# Mutating a nanobody against an endoflagellar protein from Chloroflexota

Target sequence: MIKLTRLNGSELWVNADLIEFLEATPDTVISLVDGKKIVVADPPERVVAAIIAYWRQINAVPRRFTYAERGHGEPNASGQSQPAPQEG

Starting nanobody binder, numbered sequentially along its chain: EVQLVESGGRLVRTGGSLRLSCAASGSLDSFVFVGWFRQAPGKEREVVALIFKGGSFTWHADFVKGRFTISRDNAKNTVYLQMNSLKPEDTAVYYCAAKDPGERGFYWGQGTQVTVSS

Structure prediction before any mutation:
Amino acid sequence: MIKLTRLNGSELWVNADLIEFLEATPDTVISLVDGKKIVVADPPERVVAAIIAYWRQINAVPRRFTYAERGHGEPNASGQSQPAPQEG
Amino acid sequence: EVQLVESGGRLVRTGGSLRLSCAASGSLDSFVFVGWFRQAPGKEREVVALIFKGGSFTWHADFVKGRFTISRDNAKNTVYLQMNSLKPEDTAVYYCAAKDPGERGFYWGQGTQVTVSS
């Protein structure tokens, strides 16, 4: 969840995984995957920064890993030391 | 099935320029955003730049401040990273990544090595 601000100054918590795209017309409009649109006071750059911060927070908890051995034997960045292949 | 193929990584001198390409197998507009991440040896993977759906919104990490520019060509389903004023600390494997709406994970390319020599 990311915290954003409505035009009236009230807080709004948005599930960043459901965001499909952003528009500036001229207010920031967030479109969700279900077609719902949300107008926020945050500039688009701040919304993007909040989304990135959310991803880093998820990545600090156990994350989906990619293995490096598939092409060149290089290890993954975080938490992945074994060479086992990724399965779905 | 989404496939991302990076190209353009090579050895360059400090102060040099390089353009990376990421070709996607599908429409770029199916993703929330497409971007570039990098991973130096012994470091965690970090976000470098993102280009949002529609192509009008971009984000760049502070450490590439004014040196790197992300862009896209919708006709070619390709995202670019123009890298100028390269420094040795930019040495890393650069990965293209794409995010589906409603999904938590990313699609990753294989990576392209960029090496900046002093």
């Amino acid at each position: 969840m990311i915290k954003l601000t409505r035009l009236n100054g009230s807080e709004l918590w948005v599930n960043a995984d459901l965001i499909e795209f952003l528009e500036a017309t001229p207010d920031t409009v967030i479109s969700l995957v279900d077609g719902k649109k949300i107008v926020v006071a945050d500039p688009p750059e701040r919304v993007v920064a909040a989304i990135i911060a959310y991803w880093r927070q998820i990545n600090a908890v156990p994350r989906r890993f990619t293995y490096a051995e598939r092409g060149h034997g290089e290890p993954n960045a975080s938490g992945q030391s074994q060479p086992a292949p990724q399965e779905g | 099935e989404v496939q991302l193929v990076e190209s353009g990584g090579r050895l360059v001198r400090t102060g040099g320029s390089l353009r990376l390409s990421c070709a996607a197998s599908g429409s770029l507009d199916s993703f929330v955003f497409v971007g570039w991440f990098r991973q130096a040896p012994g470091k965690e993977r970090e976000v470098v730049a993102l280009i949002f759906k529609g192509g009008s919104f971009t984000w760049h990490a502070d450490f590439v401040k004014g040196r790197f520019t992300i862009s896209r060509d919708n006709a070619k389903n390709t995202v670019y990273l123009q890298m100028n004023s390269l420094k040795p600390e930019d040495t890393a494997v650069y990965y293209c990544a794409a995010k589906d709406p409603g999904e938590r994970g990313f699609y990753w390319g294989q990576g392209t090595q960029v090496t900046v020599s002093s």

All structures and binding changes here are computed from predicted interfaces, not measured.

## Round 1: Val32Tyr/Phe106Tyr

Is predicted binding up, down or flat after Val32Tyr/Phe106Tyr?

Result: Down. These mutations enlarge a side chain in the binder's CDR1 loop and add a hydroxyl in CDR3. Neither design can be placed reliably on the target, so contacts cannot explain the drop. The starting design remains the baseline.

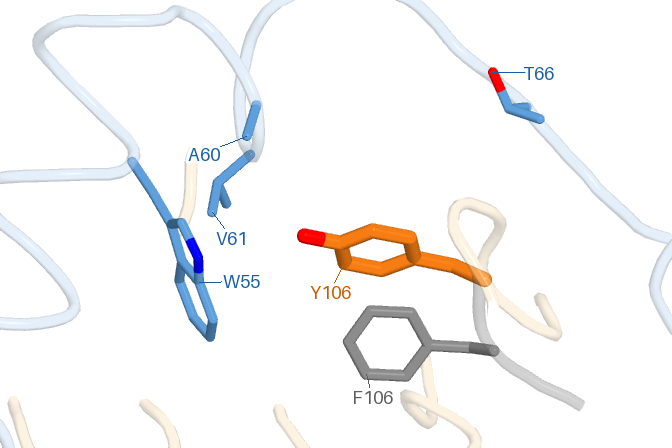
Phe106Tyr, old side chain gray and new orange, with target Trp55, Ala60 and Val61 in blue. Dashes in these pictures mark polar contacts in a single prediction; a bond that most other predictions lack is treated as absent in the text.

## Round 2: Phe57Tyr/Gly105Tyr

Is Phe57Tyr/Gly105Tyr likely to harm binding?

Result: No, it is predicted to help, and a credible pose emerges. In CDR2, Tyr57 rests against target Leu22, Pro44 and Val48 and hydrogen-bonds to the backbone of target Glu45. Tyrosine suits such a hydrophobic patch with a polar edge. Tyr105 in CDR3 finds no consistent partner, which points toward Tyr57, but neither mutation is tested alone. Both enter the baseline.

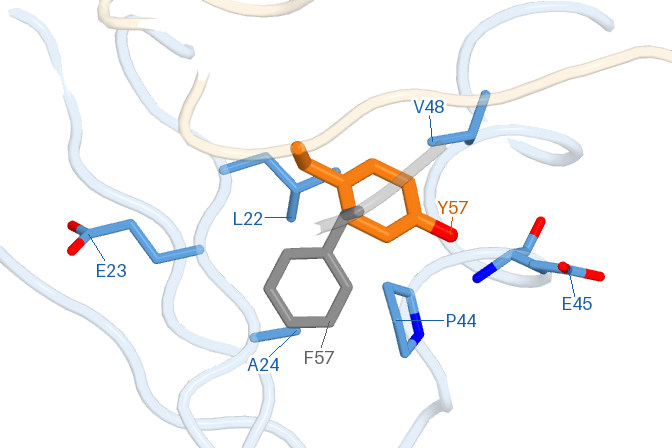
Phe57Tyr with target Leu22, Pro44, Glu45 and Val48.

## Round 3: Glu103Arg/Phe106Leu

How does Glu103Arg/Phe106Leu rate as a change to binding?

Result: Harmful, the model predicts. In the baseline's CDR3, Glu103 only grazes target Asp17, while Phe106 covers target Trp55, Ala60 and Val61. The variant has no dependable pose, perhaps because leucine fills less of that hydrophobic surface. The baseline stays.

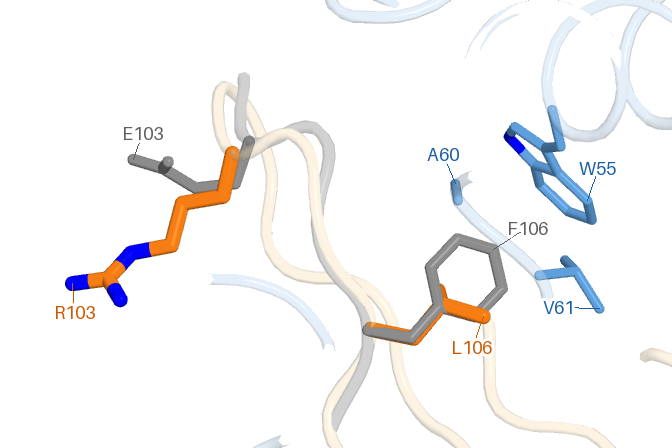
Glu103Arg/Phe106Leu overlaid on the earlier pose, with target Trp55, Ala60 and Val61.

## Round 4: Val32Ser/Glu103Arg/Phe106Leu

Does predicted binding rise, fall or hold after Val32Ser/Glu103Arg/Phe106Leu?

Result: It rises. Val32 touches target Ile19 and Glu20, whereas the smaller, polar Ser32 meets only Glu20. Leu106 keeps just target Trp55, and Arg103 skims target Asp17. The binder shifts, bringing its framework Phe37 onto Trp55 and its CDR3 Lys99 into a salt bridge with Asp17.

Only Val32Ser separates this variant from round 3, so serine makes the difference in this background, possibly by letting the binder settle differently. All three mutations join the baseline.

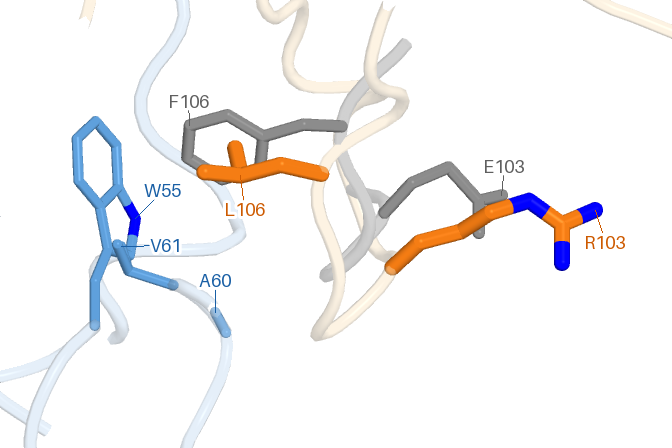
Glu103Arg/Phe106Leu with target Trp55, Ala60 and Val61.

## Round 5: Lys53Arg/Trp59His/Lys99Arg

Is Lys53Arg/Trp59His/Lys99Arg likely to hurt binding?

Result: Yes, a large loss is predicted. In CDR2, Arg53 preserves the salt bridge to target Glu20, but His59 reaches only target Val48, where tryptophan also covers Ile52. Arg99 still pairs with target Asp17 but no longer packs against it. Lost packing may be the cost. The baseline is unchanged.

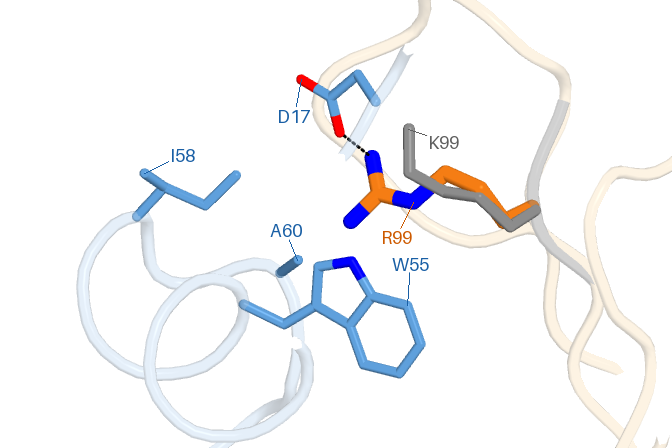
Lys99Arg with target Asp17 and Trp55, the old binder overlaid on the new pose.

## Round 6: Lys53Arg

How does Lys53Arg rate on its own?

Result: Most likely neutral for predicted binding. Either positive side chain lies against target Glu20 and Phe21 and forms the Glu20 salt bridge. Round 5's loss therefore probably involves the other mutations. The baseline keeps lysine.

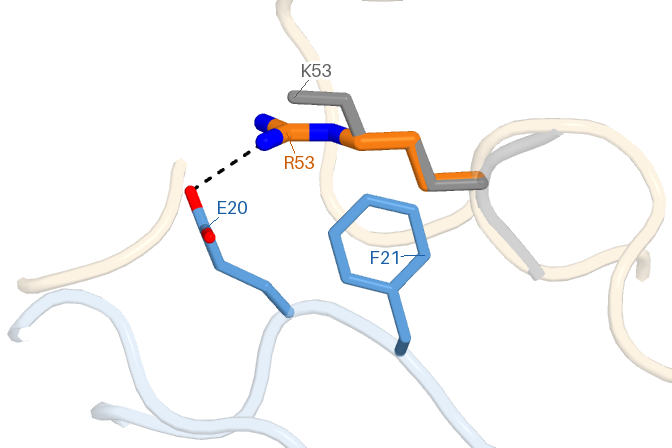
Lys53Arg with target Glu20 and Phe21, the old binder overlaid on the new pose.

## Round 7: Phe52Met/Tyr57Met/Lys99Gly

Up, down or flat: where does Phe52Met/Tyr57Met/Lys99Gly send predicted binding?

Result: Far down, with no reliable pose. In the baseline's CDR2, Phe52 sits on target Leu22, Val48 and Ile51, beside Tyr57. Flexible methionines may replace these rings poorly, and glycine cannot form the salt bridge to target Asp17. None is kept.

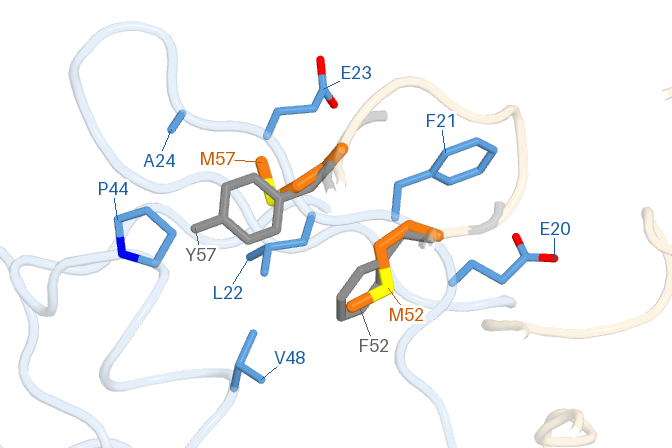
Phe52Met/Tyr57Met overlaid on the earlier pose, with target Leu22, Pro44 and Val48.

## Round 8: Phe52Met/Lys53Met/Lys99Phe

Should we expect Phe52Met/Lys53Met/Lys99Phe to harm binding?

Result: Yes, the predicted harm is severe, and the binder's placement becomes uncertain. Besides losing the Phe52 ring, the variant offers nonpolar side chains to target Glu20 and Asp17, acids that probably prefer their lysine partners. The baseline stands.

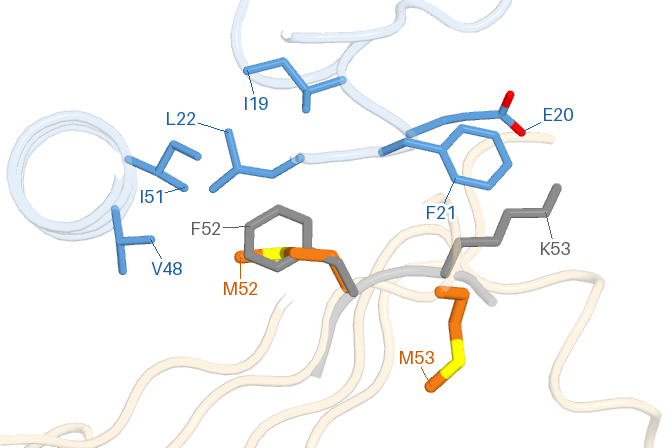
Phe52Met/Lys53Met overlaid on the earlier pose, with target Glu20, Leu22 and Val48.

## Round 9: Ser32Asn/Ser56Val/Leu106Tyr

What is the verdict on Ser32Asn/Ser56Val/Leu106Tyr?

Result: Very harmful to modelled binding. In the baseline, Ser32 meets target Glu20, Leu106 meets target Trp55, and CDR2's Ser56 touches target Phe21 while hydrogen-bonding to the Leu22 backbone. Every replacement is bulkier, so crowding is plausible, though there is no trustworthy pose to check. All are dropped.

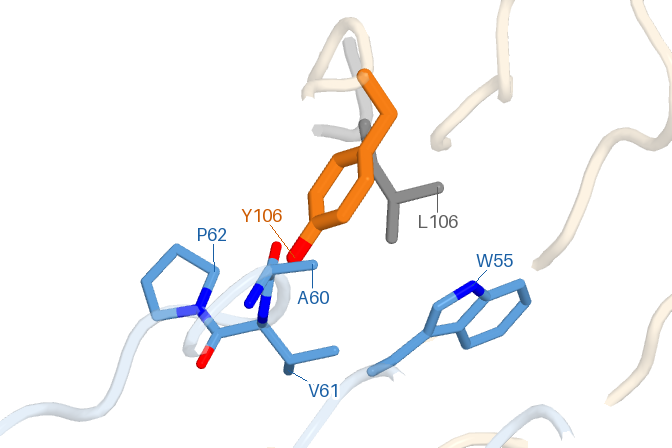
Leu106Tyr overlaid on the earlier pose, with target Trp55, Ala60 and Val61.

## Round 10: Tyr57Leu/Gly102His

Is computed binding up, down or flat after Tyr57Leu/Gly102His?

Result: Sharply down, with no clear pose. Leucine lacks the ring that Tyr57 lays over target Leu22, Pro44 and Val48. In CDR3, Gly102 makes a backbone-to-backbone hydrogen bond with target Asp17, a close approach that a side chain might obstruct. The baseline stays.

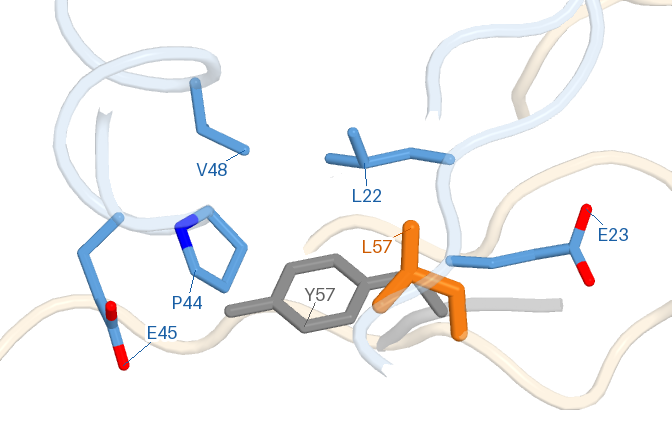
Tyr57Leu overlaid on the earlier pose, with target Leu22, Pro44 and Val48.

## Round 11: Phe52Trp/Lys53Ala/Gly102Arg

Is Phe52Trp/Lys53Ala/Gly102Arg likely to damage binding?

Result: Yes, predicted binding suffers badly, and no convincing pose remains. Alanine cannot pair with target Glu20, tryptophan may overfill the Phe52 site, and arginine may disturb the backbone bond to target Asp17. These effects cannot be separated, and none of the mutations is kept.

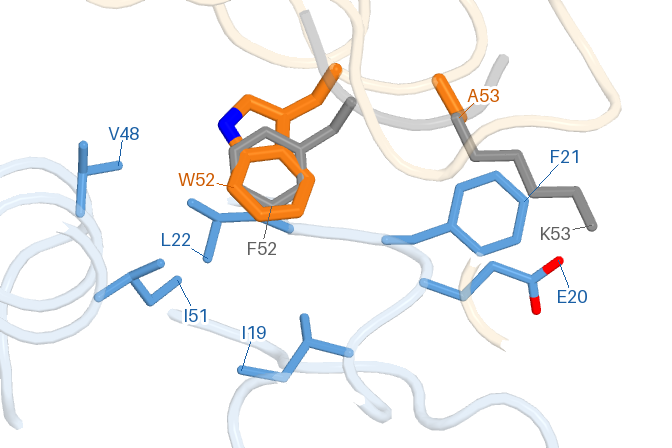
Phe52Trp/Lys53Ala with target Glu20, Leu22, Val48 and Ile51.

## Round 12: Phe52Leu/Lys53Ile

How would you rate Phe52Leu/Lys53Ile?

Result: Harmful, by prediction. Leu52 retains target Leu22 and Val48 but misses Ile51, while Ile53 gives up target Glu20 and Phe21. As the binder moves, Tyr57 bonds to the target Glu45 backbone and Lys99 reaches target Trp55, but Ser56 loses its hydrogen bond. The gains apparently fall short, and the baseline holds.

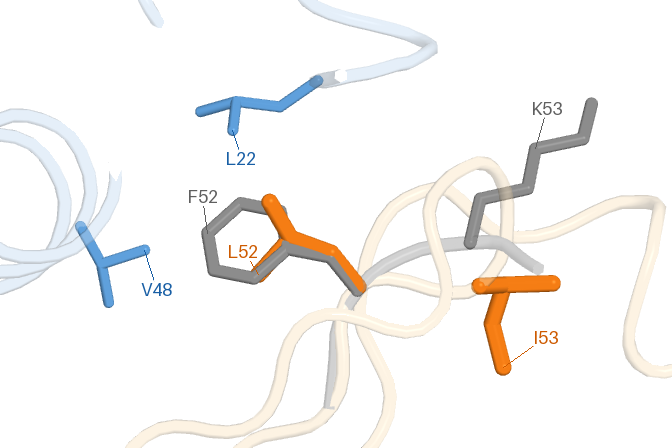
Phe52Leu/Lys53Ile with target Leu22 and Val48, the old binder overlaid on the new pose.

## Round 13: Ser32Trp/Lys53Leu

Does modelled binding rise, fall or hold after Ser32Trp/Lys53Leu?

Result: It falls steeply, leaving the pose unresolved. Both original residues contact target Glu20. A bulky ring and an uncharged leucine are probably poor neighbours for that carboxylate. The baseline is unchanged.

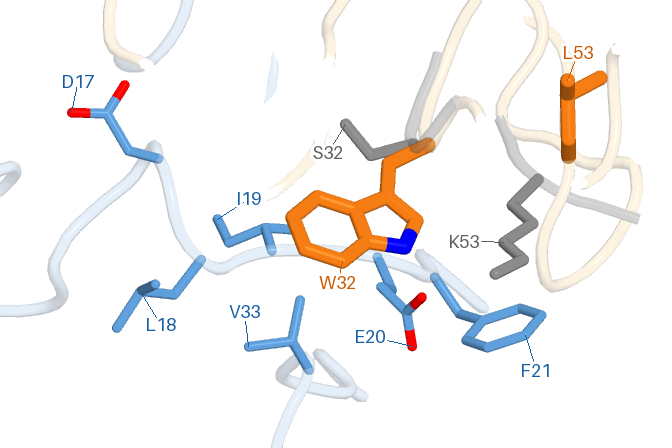
Ser32Trp/Lys53Leu overlaid on the earlier pose, with target Ile19, Glu20 and Phe21.

## Round 14: Phe33Leu

Is Phe33Leu likely to harm binding?

Result: No, a benefit is predicted. This CDR1 position contacts target Trp55 before and after, and binder Leu106 now also reaches target Ala60. The smaller hydrophobic side chain may let its neighbours fit more closely around Trp55. Leu33 enters the baseline.

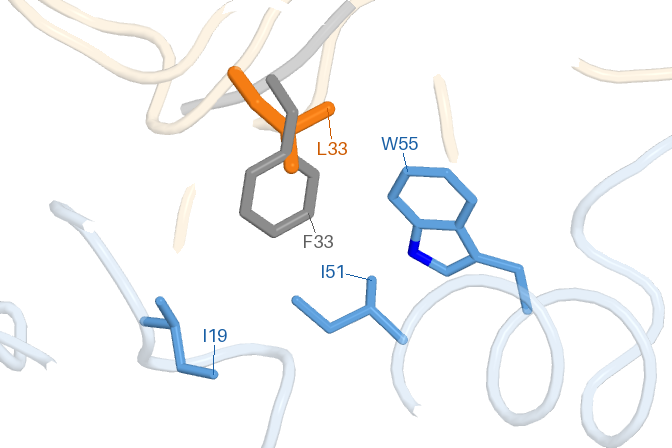
Phe33Leu with target Ile19, Ile51 and Trp55.

## Round 15: Ser32Glu/Phe52Ile

How does Ser32Glu/Phe52Ile rate?

Result: Strongly harmful to computed binding, with no dependable placement. Glutamate may repel target Glu20, which Ser32 touches, and branched isoleucine may fit target Leu22, Val48 and Ile51 less well than a flat ring. Neither is kept.

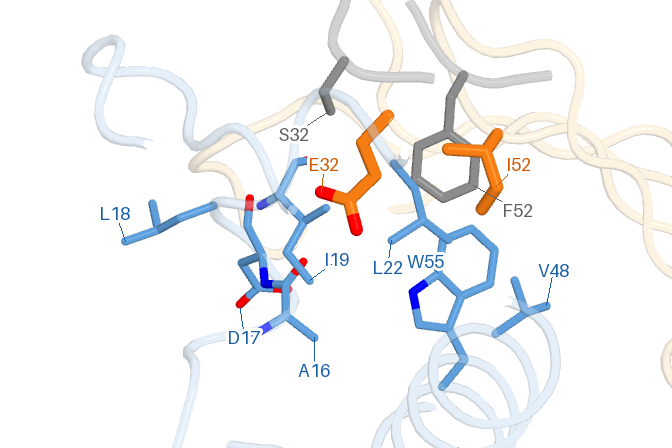
Ser32Glu/Phe52Ile with target Asp17, Ile19, Leu22 and Val48.

## Round 16: Ser32Val/Leu33Phe/Lys53Arg

Is predicted binding up, down or flat after Ser32Val/Leu33Phe/Lys53Arg?

Result: Far down, and the pose is uncertain. Two helpful mutations are reversed, beside target Glu20 and Trp55. Since Lys53Arg alone is neutral in round 6, the reversals are the likelier cause. The baseline stands.

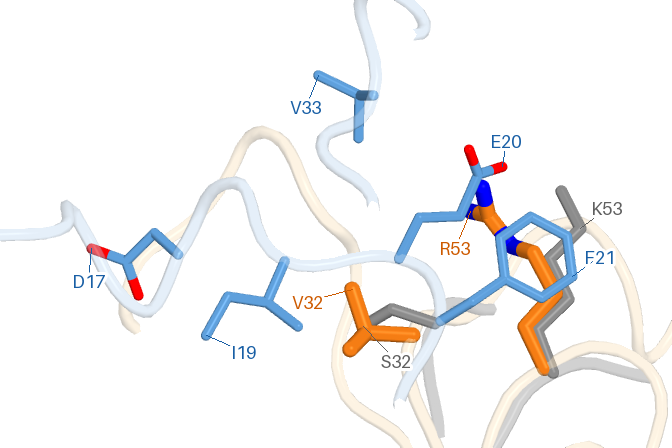
Ser32Val/Lys53Arg overlaid on the earlier pose, with target Ile19, Glu20 and Phe21.

## Round 17: Ser56Gly

Is Ser56Gly likely to hurt binding?

Result: No, it is predicted to be about neutral. The hydrogen bond to the target Leu22 backbone disappears, but the binder shifts and its Arg104 meets target Asp17, perhaps compensating. The baseline keeps serine.

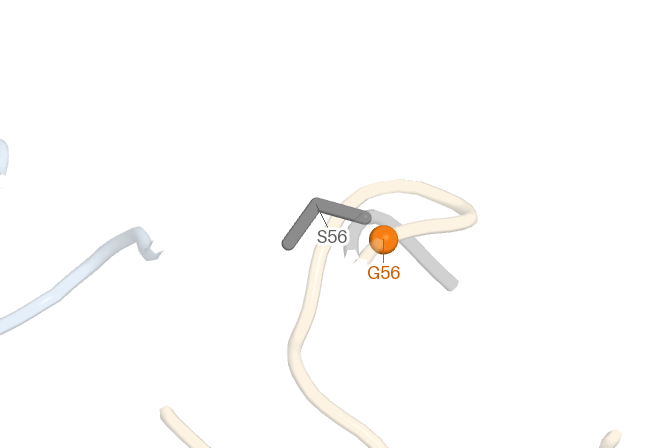
Ser56Gly, the old binder overlaid on the new pose, with no target residue near enough to draw.

## Round 18: Trp59Ser/Asp100Leu

What is the verdict on Trp59Ser/Asp100Leu?

Result: Beneficial, the model predicts. Ser59 keeps target Val48 but loses Ile52, binder Glu44 leaves target Arg63, and CDR3 position 100 has no stable contact either way. The contacts do not explain the gain, though Trp59 is evidently dispensable here. Both mutations are carried forward.

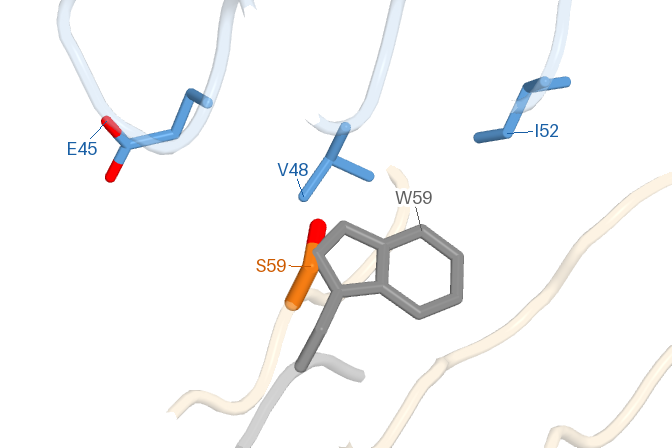
Trp59Ser with target Glu45, Val48 and Ile52.

## The final design and what this target wants

The best design overall carries Val32Ser/Phe33Leu/Phe57Tyr/Trp59Ser/Asp100Leu/Glu103Arg/Gly105Tyr/Phe106Leu. Its predicted binding is far better than the starting design's, with moderate confidence in the interface.

Final sequence: EVQLVESGGRLVRTGGSLRLSCAASGSLDSFSLVGWFRQAPGKEREVVALIFKGGSYTSHADFVKGRFTISRDNAKNTVYLQMNSLKPEDTAVYYCAAKLPGRRYLYWGQGTQVTVSS

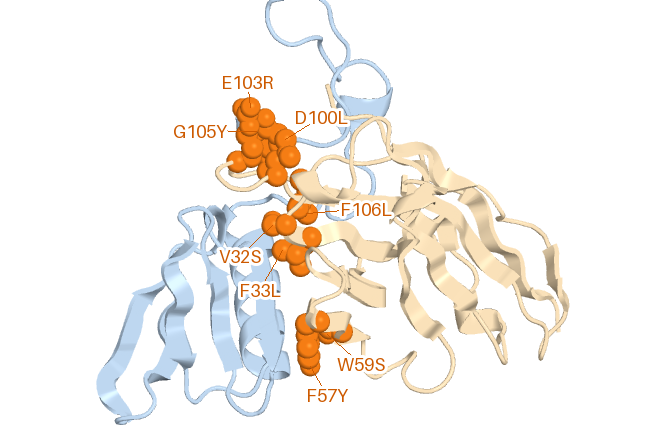
The final complex, target pale blue and binder pale orange, with mutated side chains as orange spheres.

The predictions favor aromatic rings at binder positions 52 and 57, over target Leu22 and Val48, with Tyr57 also hydrogen-bonding to target Glu45. They favor positive charge facing the target's acids: lysine or arginine at 53 for Glu20, and lysine at 99 for Asp17, whose backbone bonds to binder Gly102. A small serine suits binder position 32, and leucine is preferred to phenylalanine at 33. Binder Leu33, Phe37, Leu50 and Leu106 surround target Trp55, while framework Arg45 and Trp108 extend the interface to target Val61 and Pro62.

The predictions argue against bulk or negative charge at binder position 32, nonpolar residues at 53 or 99, and replacing Phe52, Tyr57 or Gly102. These cautions come from combined mutations, so each position's share remains an inference.